# Editing a nanobody against a Mycobacteriales ABM domain-containing protein

The target was an ABM domain-containing protein from Mycobacteriales.

Target sequence: MIAVIAEVRVKDGAESDFVAVVEALSRRVHEHEPGNLMYRLTRSPSETRQYKFIELYADGAALRAHGESPHFRASLDSMEGLLDGAPRIEYLDVVHLGE

Starting nanobody, numbered sequentially rather than by an antibody scheme: QVQLQESGGGLVQPGGSLRLSCAASGFTFSDYAMSWVRQAPEKGLEWVSTIDRMLLPAYYKDSVKGRFTVSRDNAKNTLYLQMNSLKPEDAAQYYCARIDDTRSGSVLEAIDLRGQGTQVTVSS

Folding the sequences together gives this model.
């Protein structure tokens, strides 16, 4: 199980357009990616243009399927011009704790 | 020893091309996002391009998009920058940079390793 934390900064005034792009992307992830276990957009309470995607994937194949998907690629095109700088991505191995 | 070493700089005419290379050693290259950054004499360090390790395609500064291509060969532990249609404003010292993805903020704030750089000069 692999976690992803993606940090983006959105240009001033582009927040609504960005959220709309992510809403459409999230819908397609739920519809087409059975290997995605969680897909959440979060926002810093103190830096309102700072967003983080919190994601979980069953394995590396599921993660690759997300990255190669047409809906993810289209979302990157739709985000063009909305972001203030490059996205930052952290990949994390999930430590399985006894439940 | 952990190192990045850039090469391939030189003198070109406007409209010319150069290919920069960056040899990485002493760490697992494929585990890191990598960037090209540059510094011109009158400017601070400027981000040029980033290539992610997995999900994202390469990202480019707007002024180089369509002219520059970043790539990596993980088997050779090497990062590349193909620079086409070079302009006088592209003249700078170019650095290969390793990105610590655990740091928040801009790419420049997340650099934890860079090389000594290679000079790109564009003459009229």
């Amino acid at each position: 199980m692999i976690a992803v934390i993606a940090e983006v900064r959105v240009k001033d005034g582009a927040e609504s357009d960005f959220v709309a792009v992510v809403e459409a992307l999230s819908r397609r992830v739920h519809e087409h990616e059975p290997g995605n276990l969680m897909y959440r957009l979060t926002r810093s309470p103190s830096e309102t243009r700072q967003y983080k995607f919190i994601e979980l994937y069953a394995d590396g194949a599921a993660l690759r399927a997300h990255g190669e998907s047409p809906h993810f690629r289209a979302s990157l095109d739709s985000m063009e011009g909305l972001l203030d700088g490059a996205p930052r991505i952290e990949y994390l191995d999930v430590v399985h704790l006894g439940e | 020893q952990v190192q990045l070493q850039e090469s391939g700089g030189g003198l070109v005419q406007p409209g010319g091309s150069l290919r920069l290379s960056c040899a990485a050693s002493g760490f697992t290259f494929s585990d890191y996002a990598m960037s090209w950054v540059r510094q011109a004499p009158e400017k601070g360090l400027e981000w040029v391009s980033t290539i992610d390790r997995m999900l994202l395609p390469a990202y480019y500064k707007d002024s180089v998009k369509g002219r520059f291509t970043v790539s990596r060969d993980n088997a050779k532990n090497t990062l590349y920058l193909q620079m086409n249609s070079l302009k006088p404003e592209d003249a700078a010292q170019y650095y290969c940079a390793r990105i610590d993805d655990t740091r928040s903020g801009s790419v420049l704030e997340a650099i934890d390793l860079r090389g000594q750089g290679t000079q790109v000069t564009v003459s009229s």

Every structure and outcome here reflects a computed view of the interface, not a laboratory measurement.

## 1. Leucine 55 to phenylalanine

In the binder's CDR2 loop, Leu55 lay against target Leu63, His66, Ile89 and Tyr91, with a backbone hydrogen bond to Tyr91. The edit compromised predicted affinity for the target. Phe55 reached only target Leu63 and Arg64, and binder Leu56 lost target Pro87. The rigid ring probably fitted less well between helix and strand.

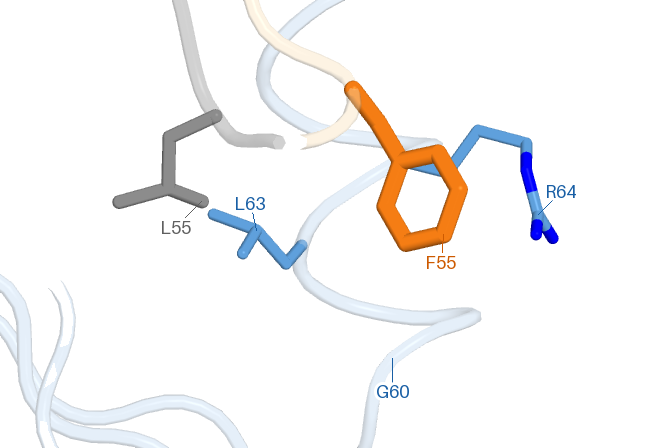
Leucine 55 (gray) to phenylalanine (orange) near target Gly60, Leu63 and Arg64 (blue), with the old binder laid onto the new pose. Each close-up shows one of several predicted models, with close polar atoms joined by dashes; some don't hold up in repeat predictions, and the text doesn't count them.

## 2. Aspartate 101 to asparagine

Asp101, in the binder's CDR3 loop, touched target Ile89 and Glu90. The prediction for asparagine: a better binder, and the new reference.

Asn101 packed against target Arg88 and Ile89, hydrogen-bonding to Arg88 and the Ile89 backbone. Binder Thr50 and Val107 gained contact with target Ala86, while binder Leu55 traded several contacts for a backbone hydrogen bond to target Arg73. Unlike aspartate, asparagine has a side chain that can donate hydrogen bonds, which may have suited this strand.

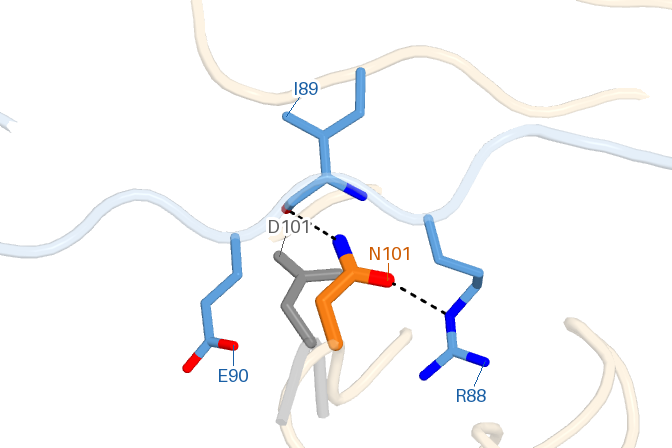
Aspartate 101 to asparagine, with target Arg88, Ile89 and Glu90.

## 3. Arginine 53 to glycine

Arg53 in CDR2 rested on target Tyr91. Computed against the reference, the edit was positive for binding and was kept. Gly53 had no stable contact, but binder Leu55 gained packing against target Leu63 and Tyr91. Removing the long side chain may have let the loop settle closer.

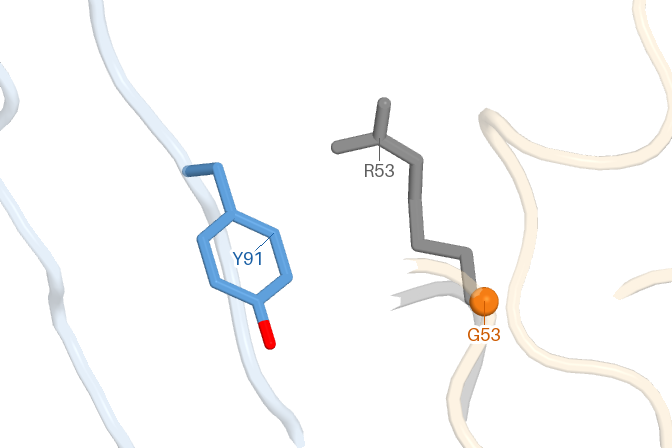
Arginine 53 to glycine, beside target Tyr91.

## 4. Proline 57 to threonine

Pro57 in CDR2 only grazed target Leu76 and Ile89. The prediction placed this variant level with the reference, so proline stayed. Thr57 packed against Phe72 and Leu76 on a target helix, but that contact alone brought no clear advantage.

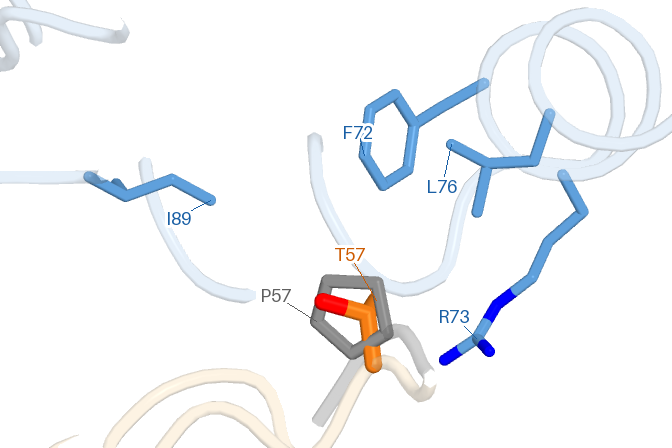
Proline 57 to threonine, with target Phe72, Arg73, Leu76 and Ile89.

## 5. Leucine 56 to glycine and proline 57 to threonine

By now binder Leu56 had no stable target contact, and Pro57 still only brushed target Leu76 and Ile89. The variant was modelled as an improved binder, and both edits were carried forward.

Thr57 again met target Phe72 and Leu76, while Gly56 had no steady partner. Among other shifts, binder Tyr59 moved from target Leu76 to Ile89. Because threonine alone had been neutral, the gain needed Gly56, either by itself or in combination. Glycine perhaps freed the loop to position its neighbours.

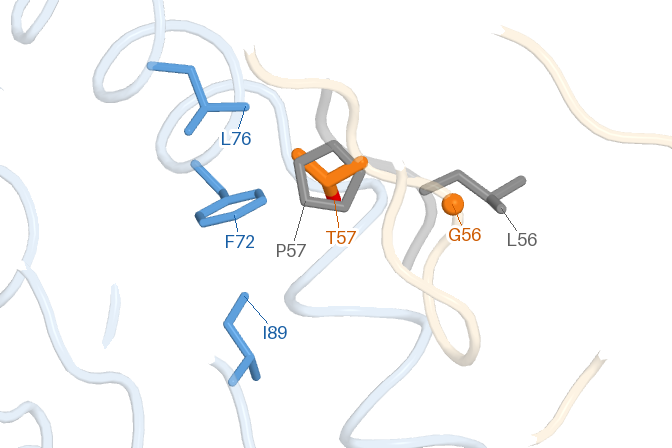
Leucine 56 to glycine and proline 57 to threonine, with target Phe72, Leu76 and Ile89.

## 6. Tyrosine 59 to leucine

Tyr59 in CDR2 sat against target Pro87 and Ile89. The edit severely compromised predicted affinity and was dropped. The variant could not be placed confidently on the target, suggesting that leucine was a poor substitute for the broad, flat ring.

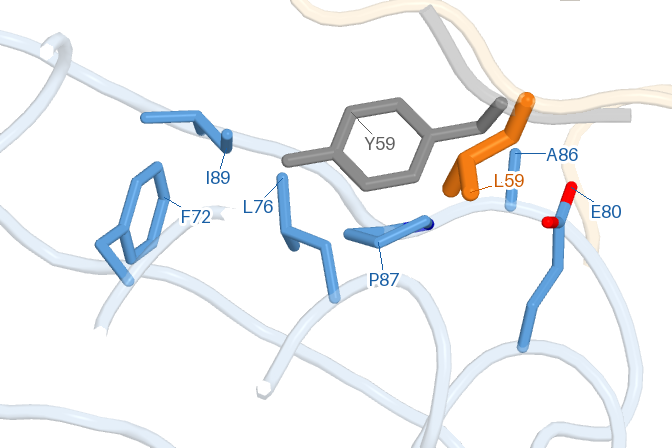
Tyrosine 59 to leucine, with target residues including Leu76, Pro87 and Ile89.

## 7. Asparagine 101 to aspartate and serine 106 to proline

In CDR3, Asn101 hydrogen-bonded to target Arg88 and the Ile89 backbone, and Ser106 made a backbone hydrogen bond to Arg88. The prediction for the pair: no change in binding, so the reference stood.

Asp101 formed a salt bridge with target Arg88, which Pro106 scarcely reached, and binder Gly105 gained a backbone hydrogen bond to target Glu7. These gains may have offset the lost bonds, so asparagine's earlier advantage could depend on the surrounding loop.

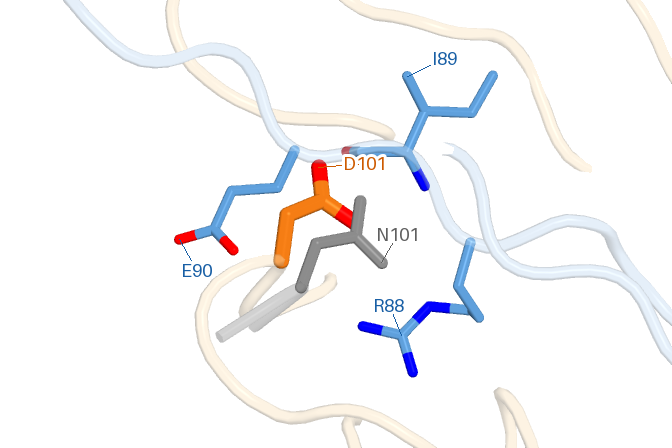
Asparagine 101 to aspartate, with target Arg88, Ile89 and Glu90.

## 8. Aspartate 52 to glycine and isoleucine 99 to glutamate

Asp52 in CDR2 packed against and hydrogen-bonded to target Tyr91, while Ile99 in CDR3 lightly touched target Arg88. The computed outcome was strongly negative for binding, and neither edit was kept. No reliable arrangement of the complex emerged. Losing the bond to Tyr91 or adding a charge at the base of CDR3 could have been responsible, but the variant did not separate them.

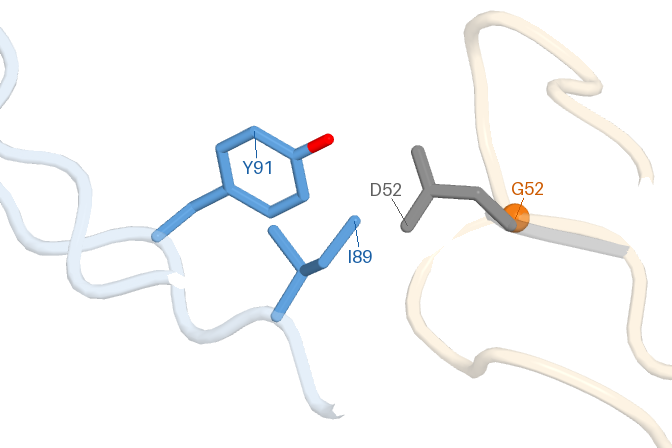
Aspartate 52 to glycine near target Ile89 and Tyr91, with the variant laid onto the earlier design's pose.

## 9. Aspartate 100 to glutamine

Asp100 in CDR3 made a backbone hydrogen bond to target Arg88. The prediction placed glutamine below the reference, and aspartate stayed. Gln100 retained that bond, so the contacts did not explain the decline.

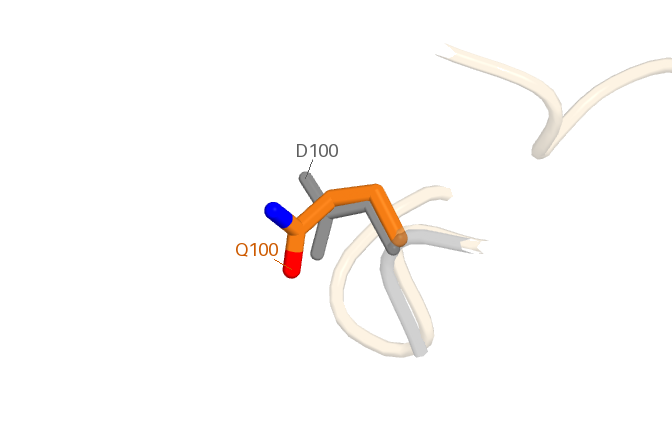
Aspartate 100 to glutamine, with no target residue close enough to draw.

## 10. Threonine 102 to tyrosine and serine 104 to glutamate

Both CDR3 residues skimmed target Arg88, and Thr102 also brushed target Glu90. The variant behaved as a compromised binder in the prediction and was set aside.

Tyr102 packed against target Glu90 and Leu92 and hydrogen-bonded to the Tyr91 backbone, while Glu104 stayed peripheral. Binder Asn101, however, exchanged its side-chain bond and packing with target Arg88 for a backbone bond. That exchange may have outweighed the added contacts, though neither edit could be blamed individually.

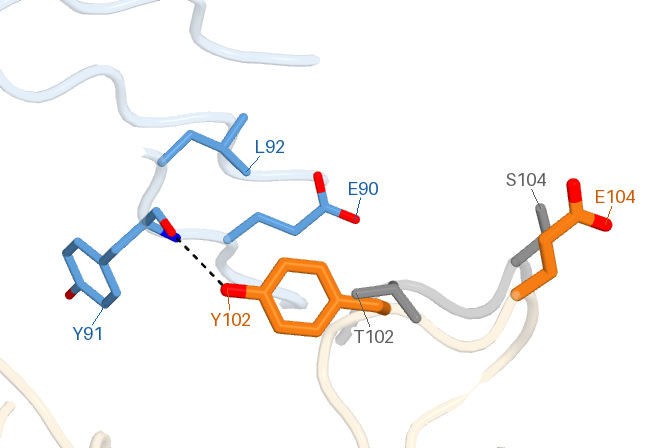
Threonine 102 to tyrosine and serine 104 to glutamate, with target Glu90, Tyr91 and Leu92.

## 11. Valine 107 to glycine

Val107 in CDR3 nestled against target Ala86 and Arg88. The edit sharply reduced predicted affinity and was rejected. Gly107 held no steady contact, binder Asp100 lost its bond to target Arg88, and CDR2 lost packing against target Gly67 and Phe72. Gains elsewhere, including a salt bridge from binder Lys65 to target Glu80, did not compensate. Valine probably helped seat the wider interface.

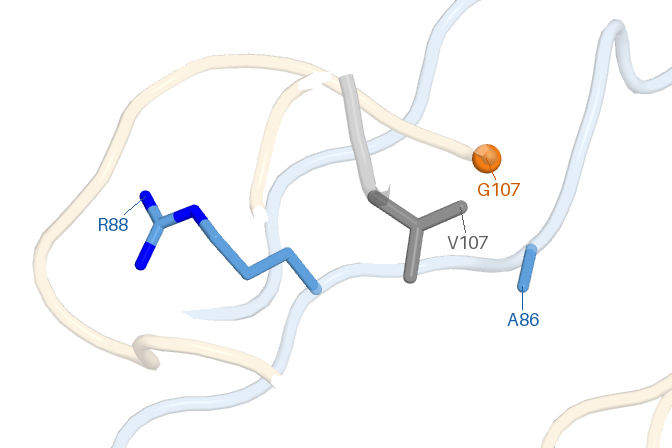
Valine 107 to glycine, with target Ala86 and Arg88.

## 12. Tyrosine 59 to lysine

The ring of binder Tyr59 covered target Pro87 and Ile89. The prediction for lysine: a far worse binder, leaving the reference unchanged. No dependable binding geometry was found. A flexible, charged side chain was probably a poor match for this nonpolar patch.

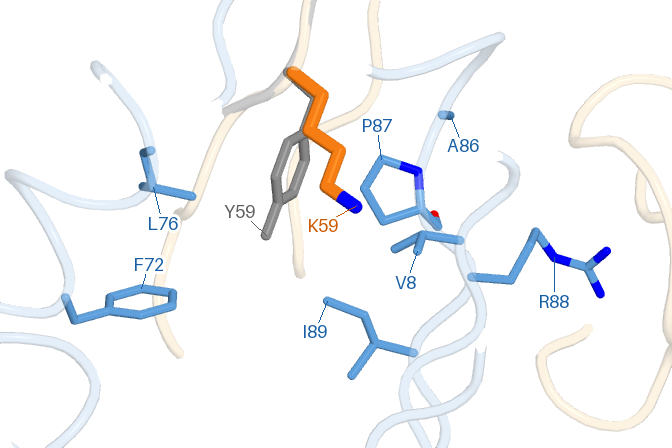
Tyrosine 59 to lysine near target Phe72, Leu76, Pro87 and Ile89, with the variant laid onto the earlier design's pose.

## 13. Valine 107 to tryptophan

Binder Val107 contacted target Ala86 and Arg88. Computed against the reference, tryptophan was strongly negative for binding, so valine stayed. The variant's position on the target was uncertain. Together with the glycine result, this suggested a small space that needed filling but could not take a bulky ring.

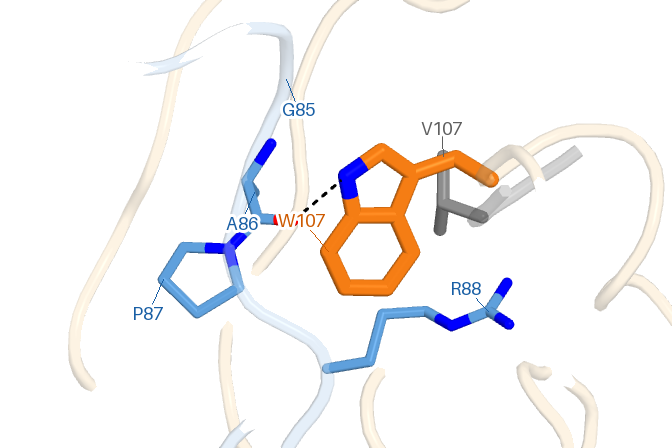
Valine 107 to tryptophan, with target Gly85 through Arg88.

## 14. Tyrosine 59 to isoleucine

This edit put a branched side chain where binder Tyr59 met target Pro87 and Ile89. The prediction placed it far below the reference, and it was discarded. As with leucine and lysine, no convincing complex emerged. Hydrophobicity alone seemed insufficient, although these variants did not distinguish the role of tyrosine's ring from that of its hydroxyl.

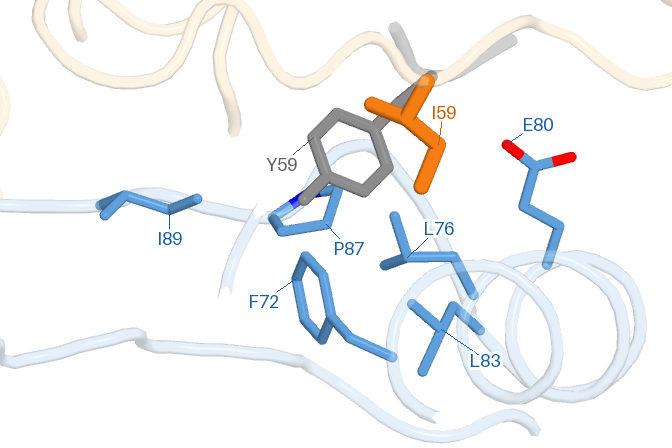
Tyrosine 59 to isoleucine, with target residues including Phe72, Pro87 and Ile89.

## 15. Asparagine 101 to tryptophan and threonine 102 to histidine

Binder Asn101 packed against and hydrogen-bonded to target Arg88 and Ile89, while Thr102 only grazed target Arg88 and Glu90. The variant was modelled as a severely compromised binder and was not kept.

Trp101 touched target Arg88 and made a backbone bond to it but lost Ile89, and His102 hardly reached Glu90. Binder Asp100 and Ser106 lost their bonds to Arg88, and Thr57 lost target Phe72. Tryptophan's bulk may have displaced the loop, though histidine could also have contributed.

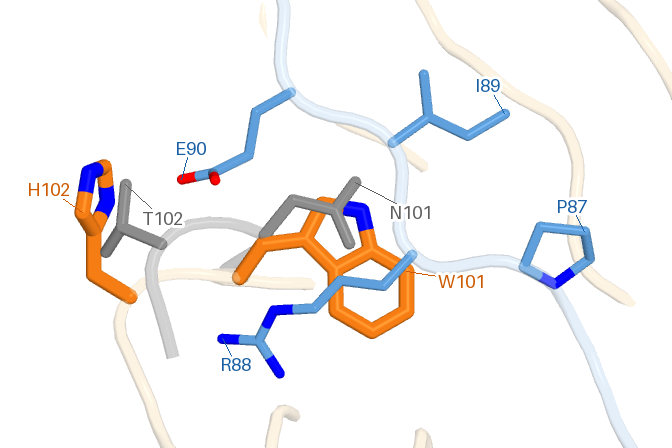
Asparagine 101 to tryptophan and threonine 102 to histidine, with target Pro87 through Glu90.

## 16. Aspartate 100 to isoleucine

Binder Asp100 engaged target Arg88 through a backbone hydrogen bond. The edit greatly weakened predicted affinity and was dropped. The complex could not be modelled with confidence. Since glutamine had also fared worse, aspartate's charge or short polar side chain may have supported the shape of CDR3.

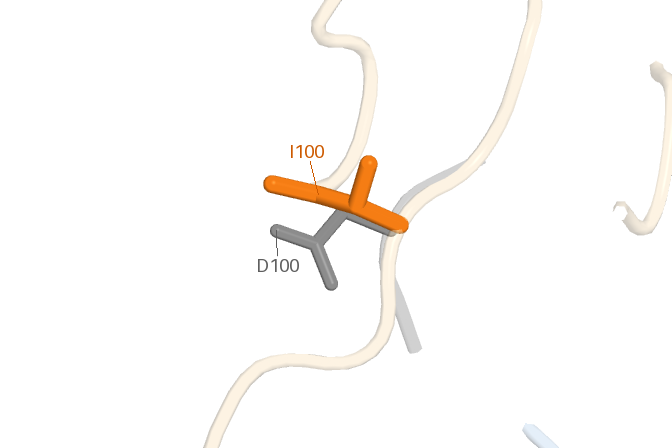
Aspartate 100 to isoleucine, with no target residue near enough to show.

## What the predictions favored

The best design was variant 5, which combined arginine 53 to glycine, leucine 56 to glycine, proline 57 to threonine and aspartate 101 to asparagine. Its predicted binding was far better than that of the start, and its interface was modelled confidently.

Final sequence: QVQLQESGGGLVQPGGSLRLSCAASGFTFSDYAMSWVRQAPEKGLEWVSTIDGMLGTAYYKDSVKGRFTVSRDNAKNTLYLQMNSLKPEDAAQYYCARIDNTRSGSVLEAIDLRGQGTQVTVSS

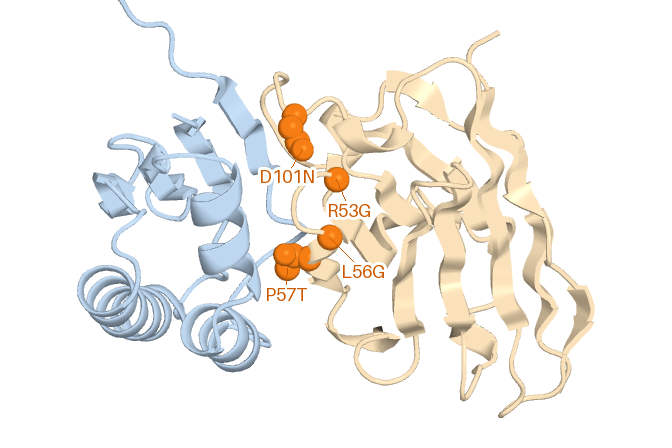
The final complex, with the target pale blue, the binder pale orange and side chains that differ from the start as orange spheres.

The predictions favored a CDR3 gathered around target Arg88, with backbone hydrogen bonds from binder Asp100, Arg103, Gly105 and Ser106. They preferred aspartate at 100, a small polar residue at 101 (asparagine in the direct comparison), and the compact, nonpolar valine at 107.

In CDR2, they favored tyrosine at 59 against target Pro87 and Ile89, and leucine over phenylalanine at 55 against target Leu63 and Gly67. Glycine suited position 53, as did glycine at 56 alongside Thr57, which met target Phe72 and Leu76. Binder Asp52 and Met54 held target Tyr91. From the framework, Trp47 covered target Gly85 and Ala86, and Asp62 formed a salt bridge with target Lys11. None of these last four binder positions was tested alone.

The predictions disfavored replacing Tyr59 or Asp100, emptying or overfilling position 107, and the paired edits that removed Asp52 or brought large rings into positions 101 and 102. Added contacts tended not to help when the hold on target Arg88 was disturbed.